The starting design is a helical minibinder of 72 residues, modeled against a LUD domain-containing protein from Neptuniibacter, or possibly one domain of it. All the complexes described here are computed, so the structures and binding outcomes are predictions rather than measurements.

Target sequence: MEKLKRKLSLLNVPVYEIQEDSELTNVLYQHLDQLGEELVSAPLKLYFGTHNVDAATSDNQLNVIVFQTLLAVEESSILFVDKGVNDNINLLNVSHYSALIVQERNIVDSIEVALHRISSASGYYNNYMEIISPDSIPSNSIIIIKKD

Starting binder sequence: SDETLYEAVAKIKKENGDSMVTEYLETYINPYKSAKEQFEKLGDSPLNKEQIAAVDKQIKLGEKLLEEQAKQ

Folding the sequences together gives this model.
């Protein structure tokens, strides 16, 4: 985990840690407050990376899209995303605010270990695997490591 | 690594037969090929080159084993 966090820090990618999903809203408010945004008074609405769910909301609402990662590489901070679970991953580059969730148990040492794990699963990931390089993470995105 | 793939092939050949070895190897290397293609599209950075080299090593091993299987 420490090499992953160091590389993301060098690239100015914000990284936070949580134990439970219930902490996510508070971490997002903490991040936005650090940016000096006047958004801490607006309610947050979280959209998970499943199918497009557009709900009519008030103009005072801050929308954050949350994406689940499949694996993260310790040595390089490369992320693997399952496009079947994250149907709206294309919004990562165009959304106002986004969070990428990395499960601590899914951090692996190297690209070889990551791909071996993917290849050893069923053939599902052959068509649904997407790679996010750490230098391609948009400035509107943060990384959230969910601890085990 | 290399030893792990040889062991997997040997097990599949013994338990399931030669045709399953070919299918296994093709399925196994497809995510590595996809990863190589995605890194190539991301540009010419030292990180991408390092990842391509690592991934390509495993692709070449899988292709070698496919060739050996086809000669049987």
């Amino acid at each position: 985990m420490e090499k992953l966090k160091r590389k993301l820090s060098l690239l100015n990618v914000p990284v936070y840690e949580i134990q439970e999903d219930s902490e996510l809203t508070n971490v997002l408010y903490q991040h936005l407050d650090q940016l000096g945004e006047e958004l801490v008074s607006a309610p947050l609405k979280l959209y998970f990376g499943t199918h497009n769910v557009d709900a009519a909301t008030s103009d005072n609402q801050l929308n954050v899209i949350v994406f689940q990662t499949l694996l993260a590489v310790e040595e390089s901070s490369i992320l693997f995303v399952d496009k079947g679970v994250n149907d709206n991953i294309n919004l990562l580059n165009v959304s106002h605010y986004s969070a990428l969730i990395v499960q601590e148990r899914n951090i692996v040492d190297s690209i070889e270990v990551a791909l071996h794990r993917i290849s050893s699963a069923s053939g599902y990931y052959n068509n649904y695997m997407e790679i996010i390089s750490p230098d391609s993470i948009p400035s509107n995105s943060i990384i959230i490591i969910k601890k085990d | 690594s290399d030893e792990t793939l040889y062991e997997a092939v040997a097990k599949i050949k013994k338990e399931n037969g030669d045709s399953m070895v070919t299918e296994y190897l093709e399925t196994y290397i497809n995510p590595y090929k996809s990863a190589k293609e995605q890194f190539e599209k991301l540009g010419d950075s030292p990180l991408n080159k390092e990842q391509i080299a690592a991934v390509d090593k495993q692709i070449k091993l899988g292709e070698k084993l496919l060739e050996e299987q086809a000669k049987q």

The binder meets the target mainly through helix 2. Its Y28, P31, Y32 and A35 lie along the target helix that carries L115, H116, I118 and S119. Farther along, binder Q38 hydrogen-bonds to the backbone of a target strand, and F39 rests against target I78, I111 and I131. Binder helix 3 adds contacts through L47 and Q51. Each step makes one substitution in the template, meaning the best binder so far.

## Step 1: Y28W

Y28W enlarges a ring that lies against target H116 and S119. The tyrosine hydrogen-bonds to H116, and its backbone bonds to S119. Predicted binding is greatly reduced. The tryptophan only grazes those residues, and a new contact between binder Q58 and target E112 does not compensate. The indole probably cannot reproduce the tyrosine's fit or hydrogen-bond geometry.

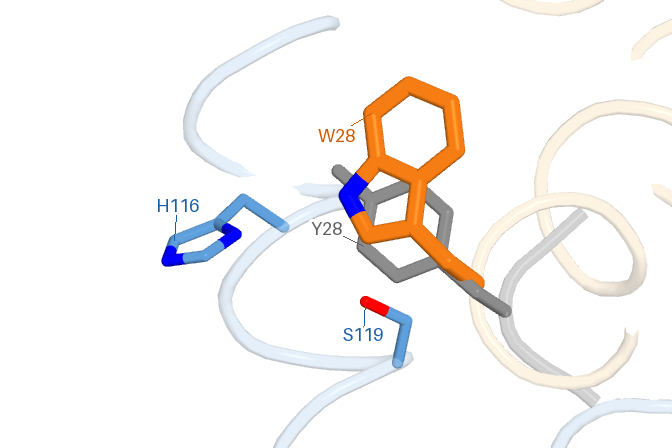
Y28W beside target H116 and S119, with the old side chain gray, the new one orange and target residues blue. Dashes in these pictures mark polar contacts in a single prediction; some don't hold up in repeat predictions, and the text doesn't count them.

## Step 2: Y28F

Y28F removes just the hydroxyl from the same tyrosine beside target H116 and S119. The predicted effect is negative, though less so than with tryptophan. Phenylalanine keeps the contact and backbone hydrogen bond with S119 but loses H116. This suggests that the ring serves S119 while the hydroxyl secures the histidine.

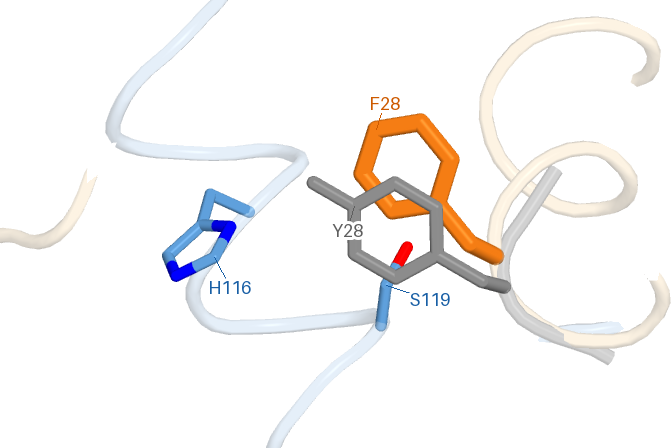
Y28F with target H116 and S119.

## Step 3: A35G

A35G deletes the methyl group that touches target L115. Predicted binding is sharply reduced. The binder can no longer be placed reliably, so there are no new contacts to read. Glycine gives up a nonpolar contact and tends to loosen helices, and either could matter in the middle of the binding face.

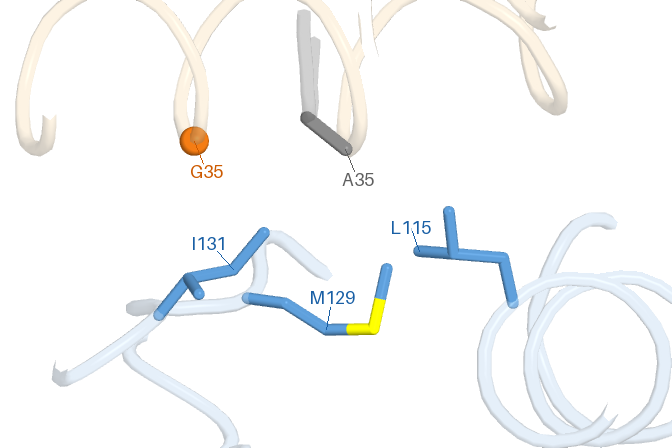
A35G near target L115, M129 and I131.

## Step 4: Y32R

Binder Y32 leans on target L115 and hydrogen-bonds to the backbone of H116; Y32R exchanges it for a flexible, positively charged side chain. The predicted effect is strongly negative, and the bound arrangement becomes uncertain. Arginine can donate hydrogen bonds, but it is probably a poor replacement for an aromatic ring over a leucine.

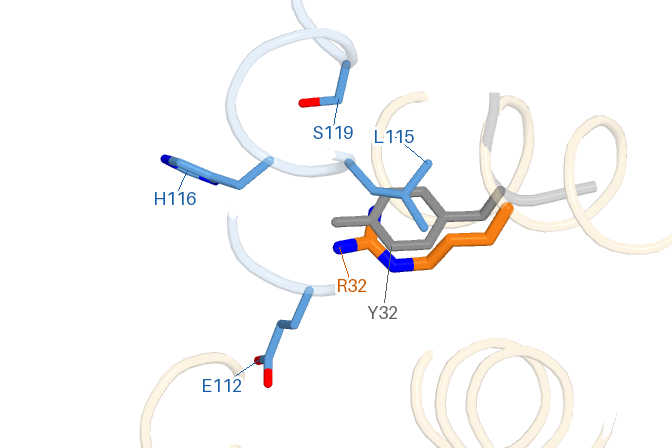
Y32R alongside target E112, L115, H116 and S119.

## Step 5: Q58M

Q58M replaces a glutamine in helix 3 that has no consistent contact with the target. Predicted binding is improved, and M58 enters the template. The methionine has no persistent target partner either, so the contacts do not explain the gain. A nonpolar side chain here might help the binder's helices settle together, but that is conjecture.

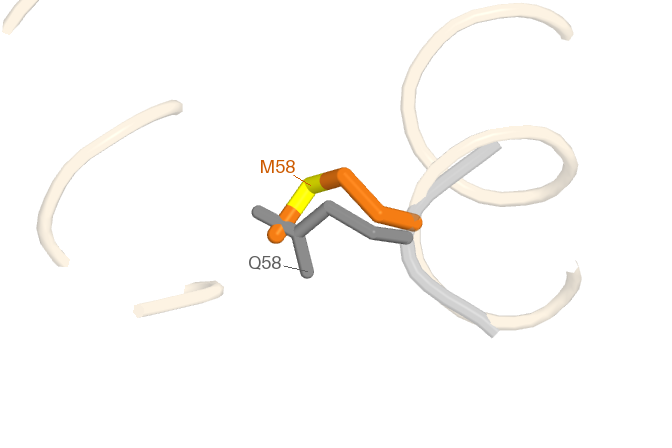
Q58M, with no target residue close enough to be drawn.

## Step 6: P31V

P31V puts a branched side chain in place of the proline, which in this template touches target I118 and S119. Predicted binding is reduced, and the proline stays.

Valine keeps those contacts, and its backbone hydrogen-bonds to target N126. Binder Y24 gains a bond to target H116, while binder Y32 and S34 gain bonds to the target backbone at E112 and N126, respectively. However, binder Y28 loses its bonds to H116 and S119. Proline may shape helix 2 in a way that positions Y28, and the new bonds apparently do not make up for that.

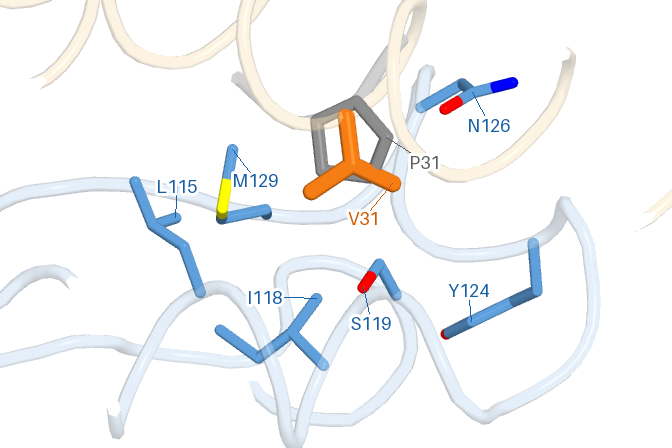
P31V among target L115, I118, S119, Y124, N126 and M129.

## Step 7: A35Y

A35Y introduces a large aromatic side chain where alanine meets target L115. The result is a steep reduction in predicted binding, with no dependable placement of the binder. The likeliest reading is that helix 2 sits too close to the target here to admit a ring.

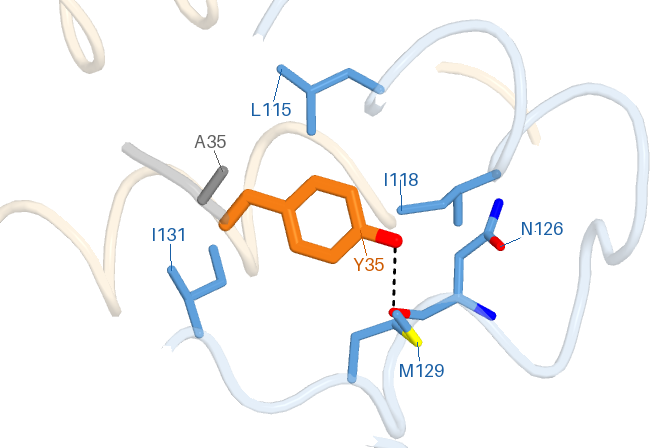
A35Y with target L115, I118, N126, M129 and I131.

## Step 8: Y32S

Y32S keeps a hydroxyl but removes the ring from the residue that covers target L115 and bonds to the H116 backbone. Predicted binding is greatly reduced. Serine hardly reaches L115, and binder Y28 loses its hydrogen bonds to target H116 and S119. Binder T27 now meets target S122, and binder M58 meets target E112 and L115. These scattered changes suggest that the binder shifts when the ring no longer supports it.

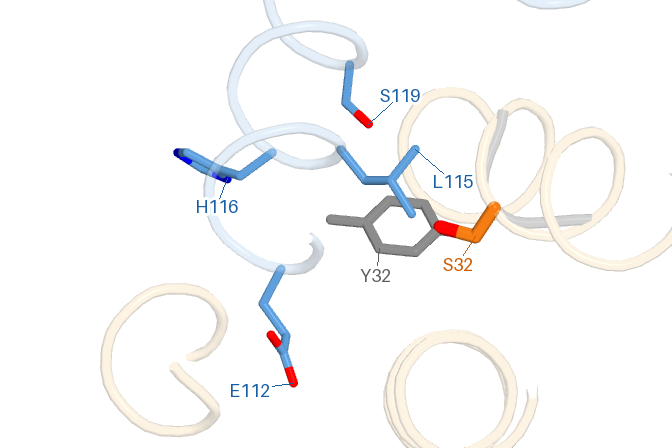
Y32S near target E112, L115, H116 and S119.

## Step 9: A35F

A35F replaces the alanine against target L115 with a wholly nonpolar ring. The predicted effect is strongly negative, and no trustworthy bound arrangement emerges. Since phenylalanine fares like tyrosine, bulk is a likelier problem than the hydroxyl. Taken with glycine, these results point to a tight space suited to alanine's methyl group.

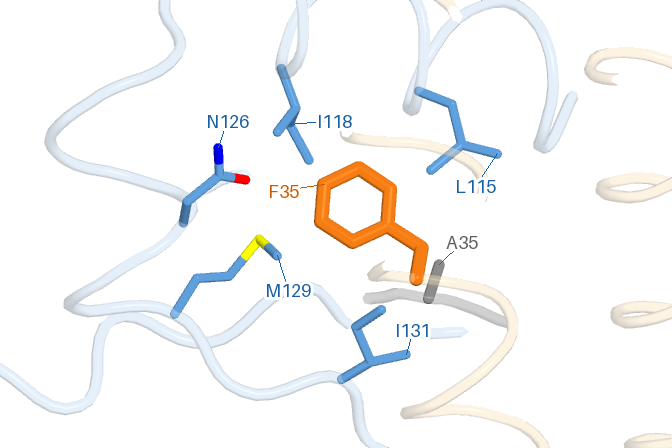
A35F beside target L115, I118, N126, M129 and I131.

## Step 10: L47F

In helix 3, L47F makes an aromatic residue of the leucine that touches target I78 and P134. The predicted effect is positive, and F47 joins M58 in the template. Phenylalanine retains the leucine's partners and also reaches target S76, although binder Q51 loses touch with target I111. The broader, flatter side chain probably covers this largely nonpolar patch more fully, and aromatic rings often sit well against proline.

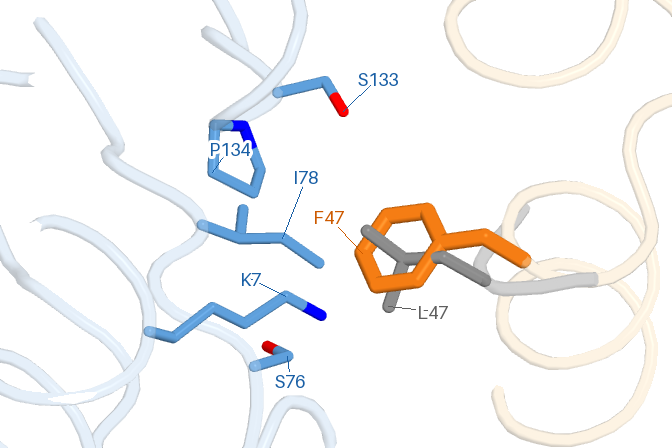
L47F with target K7, S76, I78, S133 and P134.

## Step 11: V55T

In the current template, binder V55 rests against target I111 and L115. V55T preserves its branched shape while swapping a methyl for a hydroxyl. Predicted binding is sharply reduced, and the binder's position becomes uncertain. With size nearly constant, polarity is the probable cause: a hydroxyl buried against these side chains would give up water without finding a hydrogen-bond partner in them.

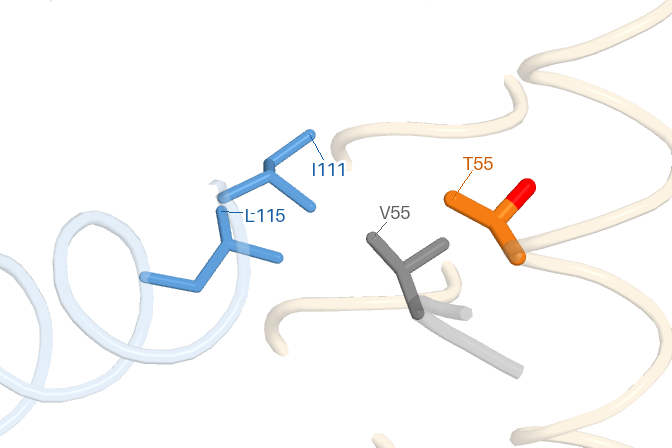
V55T next to target I111 and L115.

## Step 12: Q51M

Q51M puts a nonpolar side chain of similar length in place of the glutamine touching target I78. The predicted effect is strongly negative. The modeled complex is too uncertain for its contacts to explain why. The amide may support the binder's local structure or suit a partly exposed site; in any case, a hydrophobic neighbor does not guarantee that a hydrophobic substitution will help.

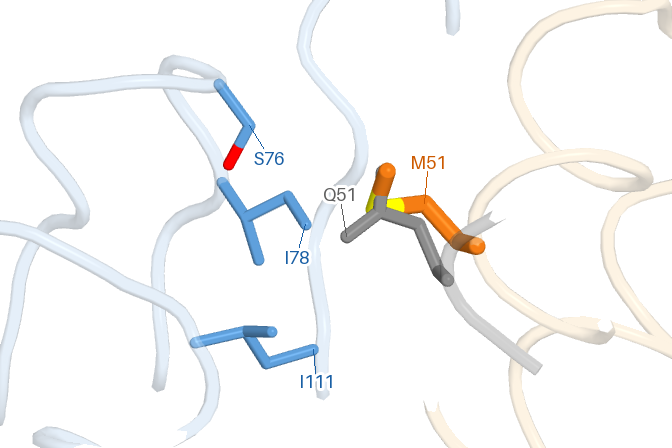
Q51M near target S76, I78 and I111.

## Step 13: P31V

P31V is now made in the template containing F47, where the proline touches target I118, S119 and N126. Predicted binding is greatly reduced. Valine holds I118 and S119 but not N126. Binder Y24, Y32 and S34 gain the same hydrogen bonds as in step 6, while binder Y28 again loses its own, and this time also its packing against target H116. The recurrence supports the idea that proline helps seat Y28.

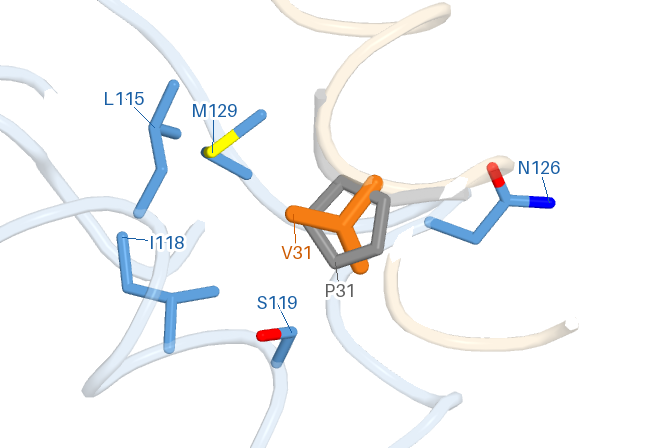
P31V alongside target L115, I118, S119, N126 and M129.

## Step 14: Q38H

Binder Q38 hydrogen-bonds to the target backbone at M129 and I131 and lies against I131. Q38H exchanges its amide for an imidazole. Predicted binding is essentially unchanged, so the template keeps glutamine.

Histidine stays against I131 and trades the backbone bonds for a bond to target S133. Elsewhere, binder N30 meets target N126, and binder F39 loses target I131. The gains and losses seem to balance, suggesting that this region accepts more than one polar arrangement.

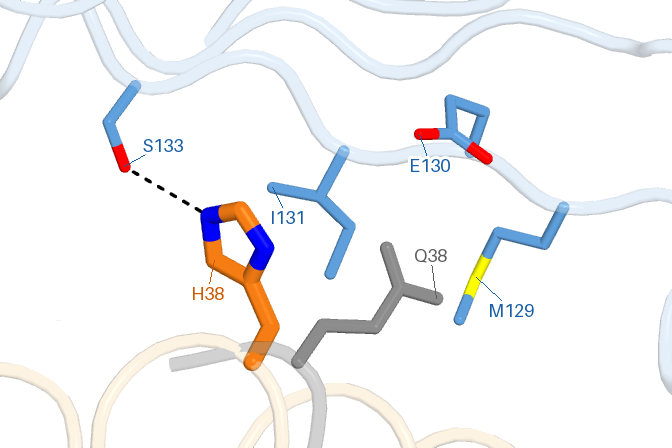
Q38H with target M129, E130, I131 and S133.

## Step 15: A8S

A8S adds a hydroxyl to an alanine in helix 1 that makes no lasting contact with the target. The predicted effect is about neutral, and the substitution is not carried forward. Serine likewise finds no regular target partner, as expected for a small change outside the binding face.

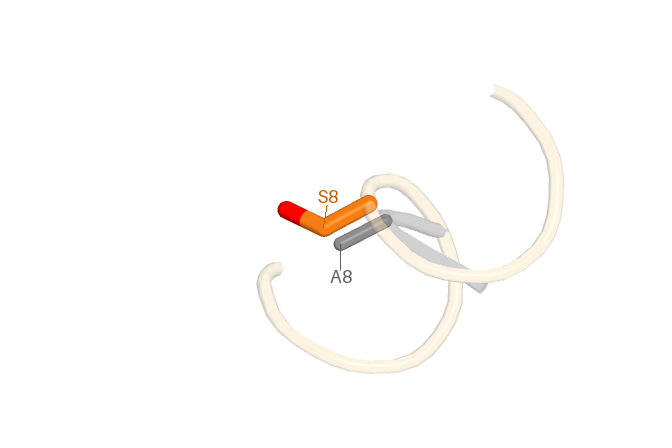
A8S, with no target residue near enough to appear.

## Step 16: Y28L

Y28L places an aliphatic side chain where tyrosine contacts and hydrogen-bonds to target H116 and S119. The reduction in predicted binding is large. Leucine only brushes those residues, although binder Y32 gains a bond to the backbone of target E112. Hydrophobicity alone appears insufficient here, since leucine lacks both the flat ring and the hydroxyl.

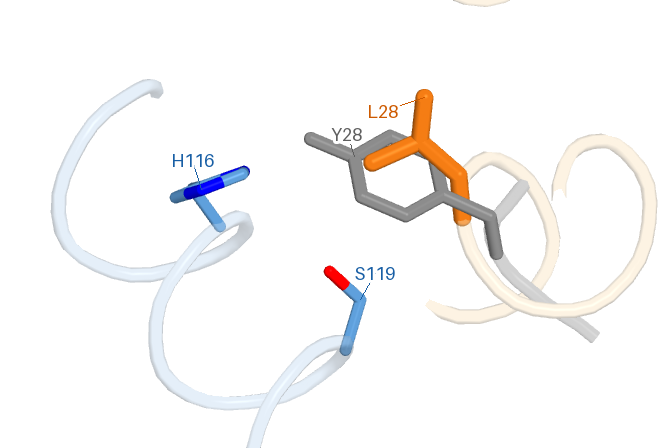
Y28L beside target H116 and S119.

## Step 17: T27K

T27K puts a long, positively charged side chain in place of a threonine that only skims target S122, G123 and N126. Predicted binding is roughly unchanged, and threonine remains. Lysine makes similarly glancing contacts with target S119 and A121, while binder P31 loses target N126. This position probably lies at the rim, where a charge can stay in solvent.

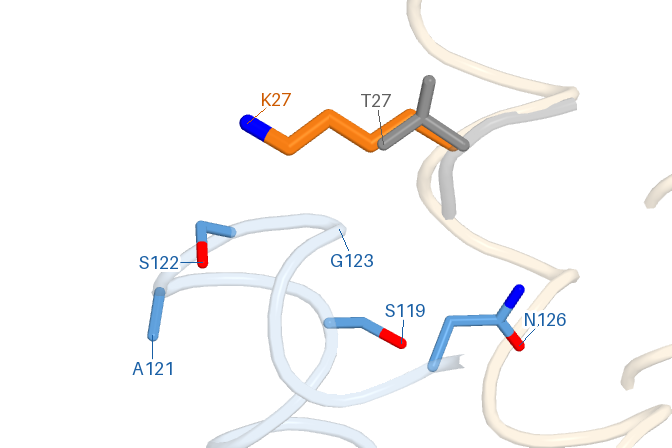
T27K near target S119, A121, S122, G123 and N126.

## The final design and what the target favors

The best design is the template from step 10, carrying Q58M and L47F. Its predicted binding is greatly improved over the start, and its interface is modeled with confidence.

Final binder sequence: SDETLYEAVAKIKKENGDSMVTEYLETYINPYKSAKEQFEKLGDSPFNKEQIAAVDKMIKLGEKLLEEQAKQ

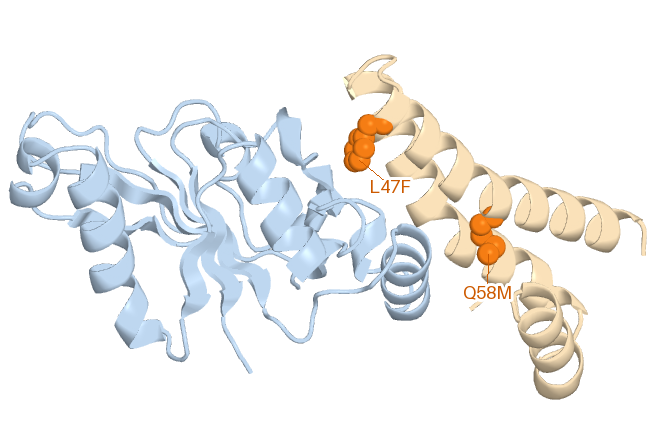
The whole final complex, with the target pale blue, the binder pale orange and the substituted side chains F47 and M58 as orange spheres.

The predictions favor a binder that covers the target's nonpolar surface at I78, I111, L115, I118 and I131 while placing hydrogen bonds alongside it. On binder helix 2, that means tyrosine at 28 for target H116 and S119, proline at 31 against target I118, tyrosine at 32 over target L115, and alanine at 35 where space seems tight. Binder position 38 accepts glutamine or histidine, and F39 supplies hydrophobic contact, though it is never varied. On helix 3, the preferred residues are phenylalanine at 47 against target S76, I78 and P134, glutamine at 51, and nonpolar valine at 55. Methionine at 58 also helps, for reasons the contacts leave open.

The predictions argue against replacing Y28 or Y32 in the binder, exchanging P31 for valine, putting glycine or a ring at 35, placing methionine at 51, or making 55 polar. The peripheral positions 8 and 27 tolerate the substitutions tried without gaining from them. The favored design keeps the closely fitted center intact and extends its nonpolar coverage at position 47.